# Binding the edge of a SnoaL-like domain

How does a binder cover nonpolar side chains that lie among acids, amides and backbone groups? This site on a SnoaL-like domain-containing protein from Pseudomonadota mixes them all, and polar groups that lose their water need new partners. Every structure and binding outcome here comes from computation, and none from measurement.

Target sequence: MEHSEIWEQYVQSWKAETAEEKRALFKQCMTEDTVYTDPLTQTKGWDALIQYMLEFHQQIDGGHFVTTYFLSHHNKSMAKWNMCNRNGDVLGEGVSFGEYDHNGKLKAETGFFELPDQEG

Starting minibinder, 90 residues: MSFSIFYKREYRLRFKAEDGTEVVARAYVNKKGDILLWVYYDGNVFLFIALIEGKYDSEEEIREAVEEVLKERLGKPFKLIEMKLLKERR

A model of the two together, with the target as the first chain:
Amino acid sequence: MEHSEIWEQYVQSWKAETAEEKRALFKQCMTEDTVYTDPLTQTKGWDALIQYMLEFHQQIDGGHFVTTYFLSHHNKSMAKWNMCNRNGDVLGEGVSFGEYDHNGKLKAETGFFELPDQEG
Amino acid sequence: MSFSIFYKREYRLRFKAEDGTEVVARAYVNKKGDILLWVYYDGNVFLFIALIEGKYDSEEEIREAVEEVLKERLGKPFKLIEMKLLKERR
Repeated sequence: MEHSEIWEQYVQSWKAETAEEKRALFKQCMTEDTVYTDPLTQTKGWDALIQYMLEFHQQIDGGHFVTTYFLSHHNKSMAKWNMCNRNGDVLGEGVSFGEYDHNGKLKAETGFFELPDQEG
Repeated sequence: MSFSIFYKREYRLRFKAEDGTEVVARAYVNKKGDILLWVYYDGNVFLFIALIEGKYDSEEEIREAVEEVLKERLGKPFKLIEMKLLKERR
């Protein structure tokens, strides 16, 4: 399976509503000890990442991500994305990086986006 | 990297609760009048984000919407102590 297809399964896990649905996607696309990092948090393993994703939905109802650009080489990828509301309105954008194991599964996911007040 | 939040107006709001807790909210109001809100304890300790959908336009409407979200999410009332328009586009 191509890195872009694995990445898309991971992206769909953010949109999926329940922990059970998210785990089903994780089984296909990431390692059990995966490490997620962004400016706000770092998690290890499926349970912690699922909890963070569920908190995201509590904060932005129907929130999800849409990949707008994807490149990969070796065991790494870069994706640009839009953060969207339920209706697909774009609320903001960012960049994420993926690292893949020898089976092509995500072992690390790192997002970059600006926080308020860092610009002044 | 360049990141963009899609908005028409950006506000910084500062709130205080009776127990002395202060929070800072950055509110990004788009053309539809939806508010994407970032909330920080003491300015830099992140608390949460929220999307407040509606047709918010006036500072009074925005203040009321944000106060309601703060009460709901933080479990106690907050009152605005400062509101500043930081940027307006187009």

The binder's first helix lies near target Leu91 and Glu93, while its sheet faces target Leu40, Gln59, Ile60 and Pro116. Each mutant is made from the template, meaning the best design so far. Residues belong to the binder unless marked as the target's.

## The sheet face and the N-terminus

Problem 1. Leu36 grazes target Ile60, Met83 and Leu91, and Tyr40 rests on target Pro116. What do L36T and Y40F do?

Solution. Predicted affinity falls sharply, and no reliable complex emerges. Threonine may be too polar for those nonpolar neighbours, but neither substitution is tested alone.

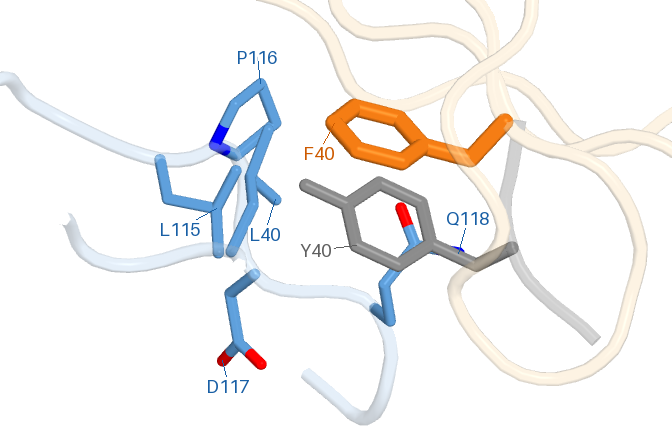
Y40F, with the old side chain gray, the new one orange, and target residues including Leu115 and Pro116 blue. Dashes in these pictures mark polar contacts in a single prediction; the discussion ignores those that don't recur across predictions.

Problem 2. Arg26 lies against target Pro116, and Phe46 against target Leu40. How does a mutant with R26V and F46Y fare?

Solution. Predicted binding is essentially unchanged, so the template stays. Both new residues keep the old packing partners, suggesting some tolerance. Arg12 reaches target Glu119 and Gly120, while Ile49 loses its backbone hydrogen bond to target Gln59.

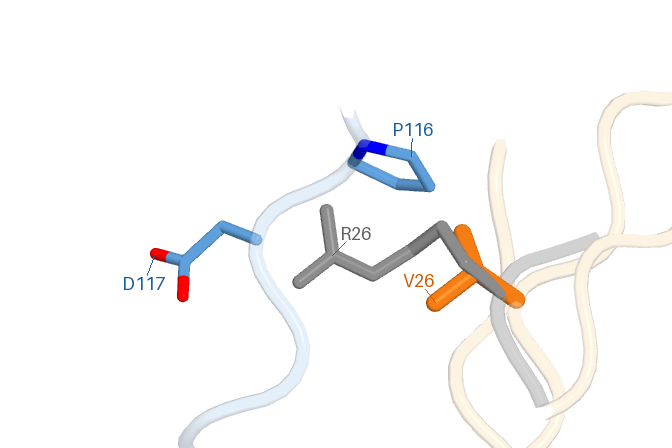
R26V beside target Pro116 and Asp117.

Problem 3. Met1 touches target Val95, Phe97 and Phe112. Phe3 covers target Glu93, Gly94, Val95, Phe113 and Glu114. What follows from M1S and F3Y?

Solution. Predicted affinity rises greatly, and this mutant becomes the template. Tyr3 packs against target Glu114, which Ser1 only brushes. Ser4 and Phe6 lose their backbone pairing with the target, but Ser2 meets target Glu93 and Tyr7 hydrogen-bonds to the backbone of target Leu91. The more polar terminus may let the helix settle differently.

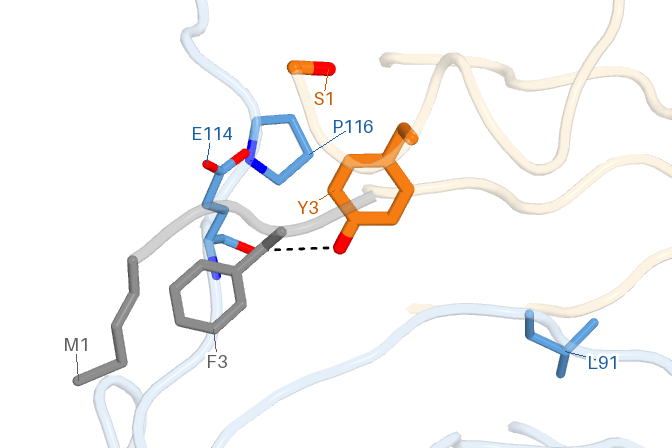
M1S and F3Y near target Leu91 and Glu114, with the old binder laid onto the new pose.

## Strand 4 and its surroundings

Problem 4. Phe48 skims target Gln59, and Lys84 has no lasting target contact. What is the effect of F48N and K84I?

Solution. The pair is predicted to be strongly deleterious, leaving no dependable pose. Such sparse contacts do not explain the loss.

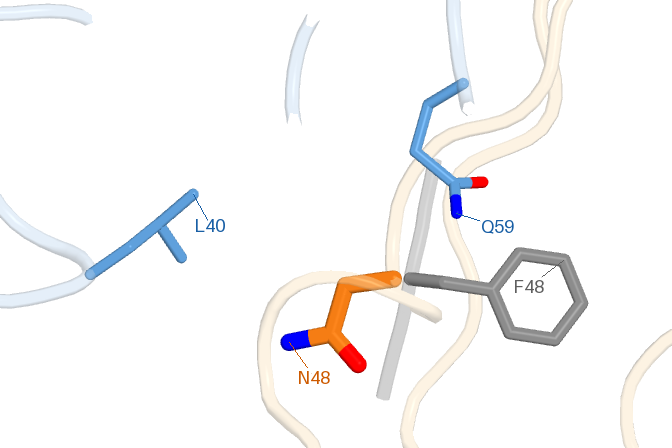
F48N near target Leu40 and Gln59.

Problem 5. Asn44 touches target Gln118 and bonds to it through its backbone. Leu51 pairs backbones with target Gln59 and packs against target Ile60 and Leu91. What happens with N44T and L51N?

Solution. Computed binding goes down steeply, and the binder cannot be placed with confidence. A plausible cause is putting an amide between nonpolar side chains at position 51.

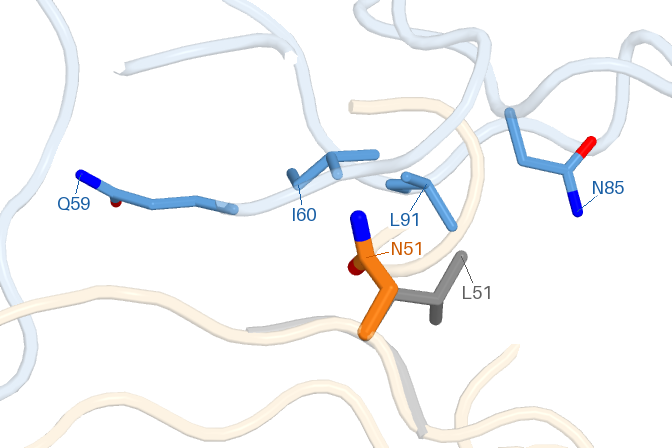
L51N near target Ile60 and Leu91, with the mutant laid onto the template's pose.

Problem 6. The backbones of Tyr41 and Asn44 bond to target Gln118, and Leu51 sits against target Ile60 and Leu91. How do Y41I, N44D and L51I perform?

Solution. Predicted binding is greatly reduced, with no trustworthy complex. Isoleucine's branching may fit position 51 poorly, though either other substitution could be responsible.

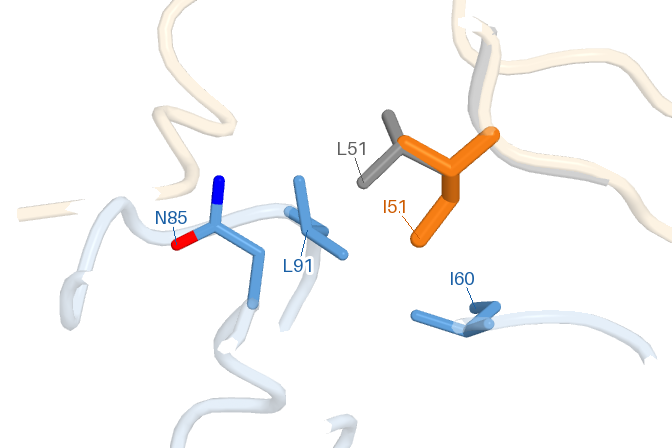
L51I near target Ile60, Asn85 and Leu91, superimposed on the template's pose.

Problem 7. Arg26 touches target Pro116 and bonds to the backbone of target Asp117. Ile49 contacts target Gln59 and Ile60, with a backbone hydrogen bond to the former. What do R26H and I49F bring?

Solution. This mutant is predicted to bind far more weakly. Its pose is too uncertain to show which substitution is at fault.

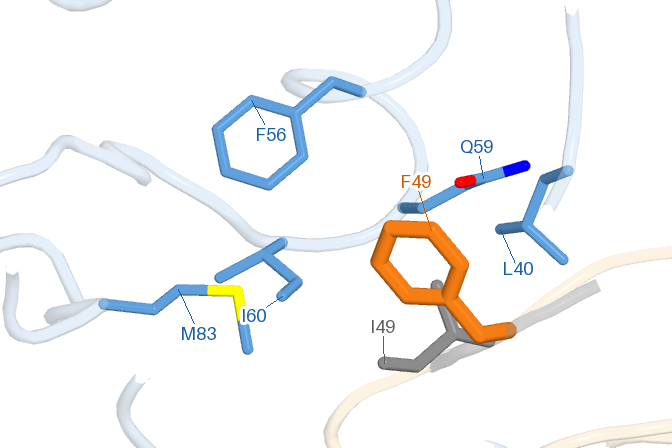
I49F among target Leu40, Phe56, Gln59 and Ile60.

Problem 8. Ile5 just reaches target Glu93, and Ile49 lies against target Gln59 and Ile60. What if I49F is paired with I5K?

Solution. Predicted binding is improved, and both substitutions enter the template. Lys5 forms a salt bridge with target Glu93, while Phe49 extends its packing to target Leu40 and Phe56. These gains apparently outweigh lost hydrogen bonds from Tyr40 and Tyr41 to target Pro116 and Gln118. Phe49 can therefore be accommodated, so the previous loss may reflect His26 or the absence of Lys5.

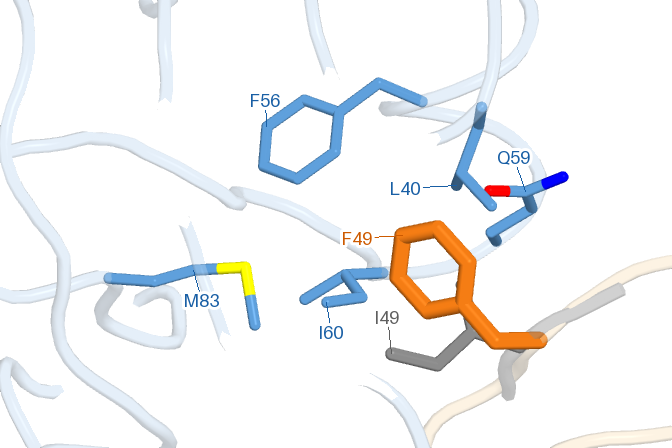
I49F with target Leu40, Phe56, Ile60 and Met83.

## The sheet opposite the target's proline

Problem 9. Tyr40 now only grazes target Leu115 and Pro116, Phe46 touches target Leu40, and Glu67 has no steady target partner. What results from Y40F, F46Y and E67Q?

Solution. Computed binding goes up, and all three are kept. Phe40 settles on target Pro116, Tyr46 retains target Leu40, and Gln67 stays out of contact. Aromatic rings pack well against proline, which may contribute. Y40F is evidently acceptable here, casting more suspicion on L36T in the first mutant.

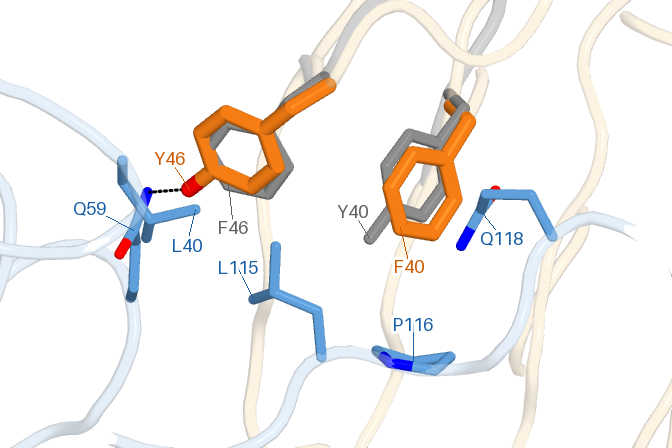
Y40F and F46Y near target Leu40 and Pro116.

Problem 10. Glu10 makes no steady target contact, Arg26 engages target Pro116 and Asp117, and Ala50 brushes target Gln59. What do E10Q, R26Y and A50I do?

Solution. The combination is predicted to be beneficial and becomes the template. Tyr26 keeps target Pro116 without arginine's hydrogen bond, and Ile50 packs against target Gln59. Better packing may offset Arg12 leaving target Gly120 and Glu53 approaching the similarly charged target Asp61.

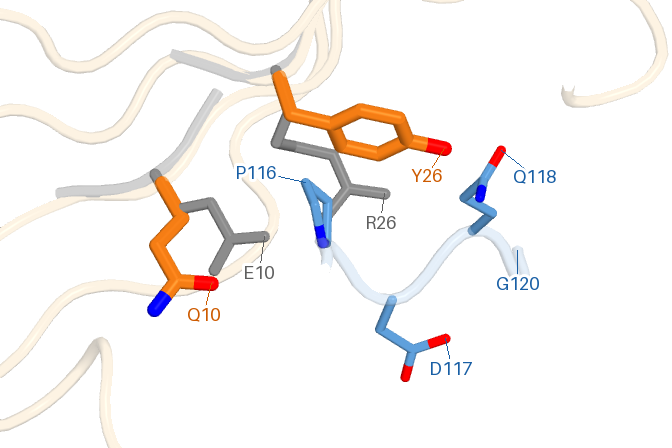
R26Y and E10Q near target Pro116, Asp117 and Gly120.

## The helix, the sheet edge and the polar rim

Problem 11. Tyr3 bonds to the backbone of target Glu114, Leu51 spans target Ile60 and Leu91, and Glu53 bonds to target Asn85 near target Asp61. How do Y3F, L51V and E53W fare?

Solution. Predicted affinity falls a long way. Phe3 lacks the hydrogen bond, and Ser2 also loses its bonds to target Glu114. Val51 keeps its backbone pairing but no longer reaches target Leu91, while Trp53 merely skims target Asn85 and Asn87. Several losses probably add together.

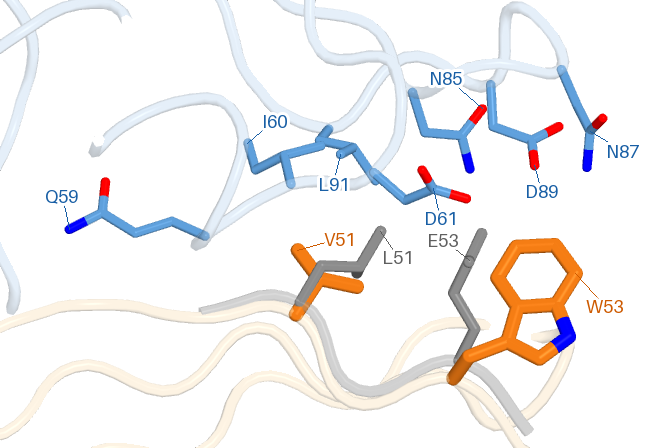
L51V and E53W near target Ile60, Asp61, Asn85 and Leu91.

Problem 12. Lys5 and Lys32 form salt bridges with target Glu93 and Asp89, respectively, and Leu51 contacts target Ile60 and Leu91. What comes of K5P, K32F and L51R?

Solution. Predicted binding is severely reduced, and no convincing pose remains. Removing the lysines, placing proline in a helix and adding charge at a nonpolar patch are all plausible causes.

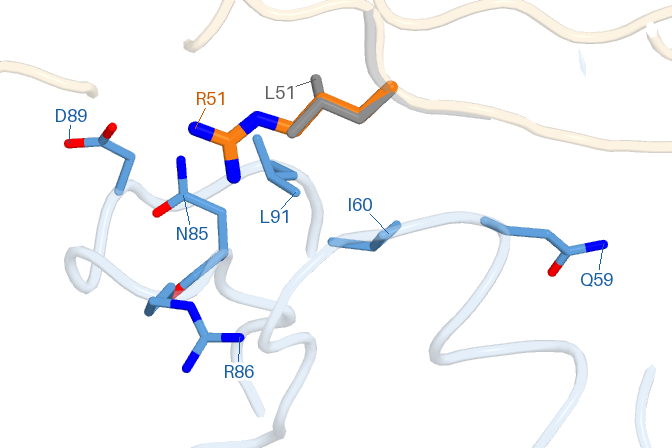
L51R near target Ile60, Asp89 and Leu91, overlaid on the template's pose.

Problem 13. Phe40 rests on target Pro116 and Gln118, and Asn44 lightly touches the latter. What do F40N and N44L change?

Solution. Computed binding goes down. Asn40 only brushes target Gln118, Leu44 makes no lasting contact, and Tyr46 shifts from target Leu40 to target Leu115 and Pro116. That shift seemingly cannot replace the missing ring.

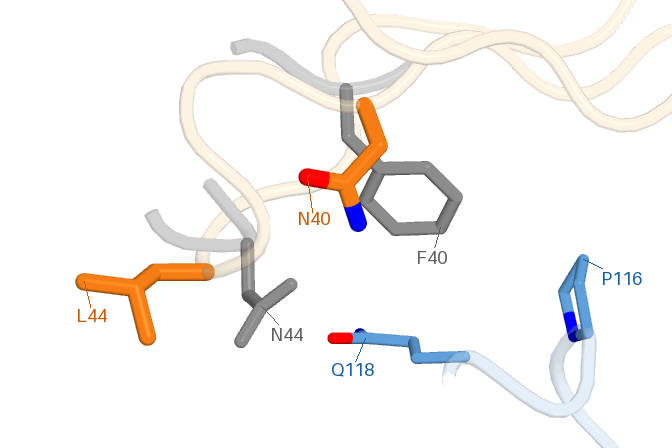
F40N and N44L beside target Pro116 and Gln118.

Problem 14. Asn44 grazes target Gln118, and Ile50 leans on target Gln59. What about N44T and I50K?

Solution. The pair is predicted to be neutral and is not kept. Thr44 loses contact, but Lys50 bonds to the backbone of target Gln58 and Tyr46 to target Gln59, perhaps compensating for lost packing. Tolerance of N44T here points toward L51N as the trouble in mutant 5.

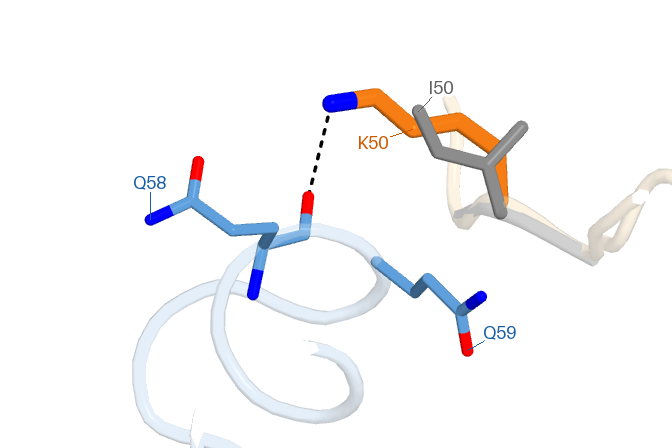
I50K beside target Gln58 and Gln59.

Problem 15. Tyr26 covers target Pro116, and Glu53 bonds to target Asn85 close to target Asp61. What is the effect of Y26R and E53T?

Solution. Predicted binding is about the same, and the template stands. Arg26 keeps the proline contact and regains the backbone of target Asp117. Thr53 gives up both a hydrogen bond and a likely repulsion, which may cancel.

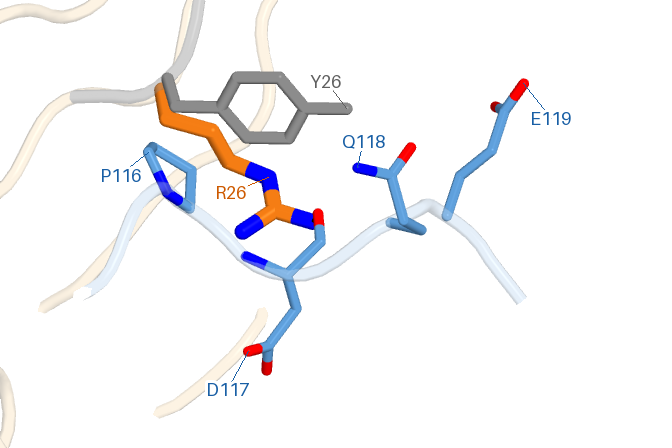
Y26R near target Pro116 and Asp117.

Problem 16. Tyr3 holds target Glu114, while Leu51 pairs with target Gln59 and touches target Ile60 and Leu91. How do Y3I and L51Q perform?

Solution. The mutant is predicted to bind much more weakly. Ile3 loses contact, and Ser2 releases target Glu93 and Glu114. Gln51 bonds to target Asn85 and keeps target Leu91, but leaves target Gln59 and Ile60. New packing by Val45 and Phe48 on target Leu40 appears insufficient to compensate.

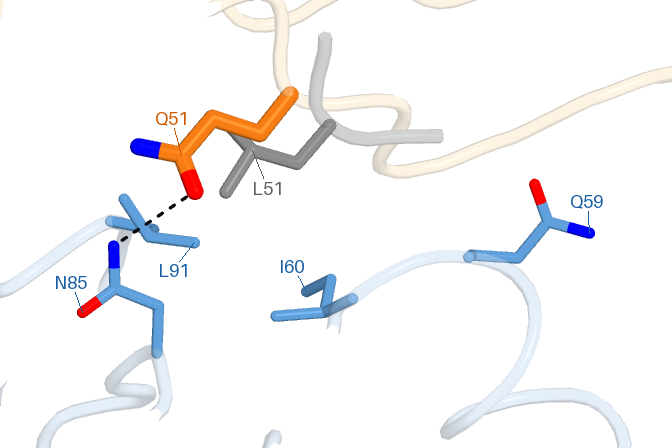
L51Q among target Gln59, Ile60, Asn85 and Leu91.

## The whole interface

Mutant 10 is the best design, with predicted affinity far above the start. It carries M1S, F3Y, I5K, E10Q, R26Y, Y40F, F46Y, I49F, A50I and E67Q.

Final sequence: SSYSKFYKRQYRLRFKAEDGTEVVAYAYVNKKGDILLWVFYDGNVYLFFILIEGKYDSEEEIREAVQEVLKERLGKPFKLIEMKLLKERR

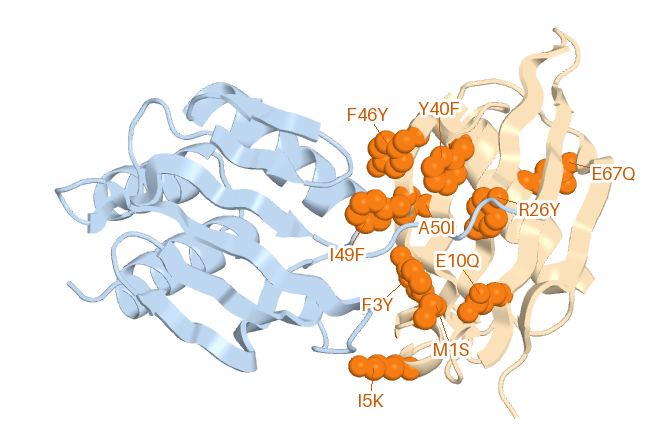
The final complex, with the target pale blue, the binder pale orange and the substituted side chains as orange spheres.

The predictions favor polar partners at the binder's N-terminus: Ser2 and Tyr3 for target Glu114, Lys5 for target Glu93, and Tyr7 for the backbone of target Leu91. On the sheet they favor aromatic cover, with Phe49 over target Leu40, Phe56 and Ile60, and Phe40 joining the unvaried Tyr28 and Trp38 around target Pro116. Positions 26, 46, 50 and 53 accept some variety.

Leucine is favored at position 51, where it spans target Ile60 and Leu91. Every mutant replacing it has far lower predicted affinity, although each also carries other substitutions. With the same caution, the predictions argue against removing the hydroxyl of Tyr3, putting proline in the first helix, or placing small polar residues at positions 36, 40 and 48.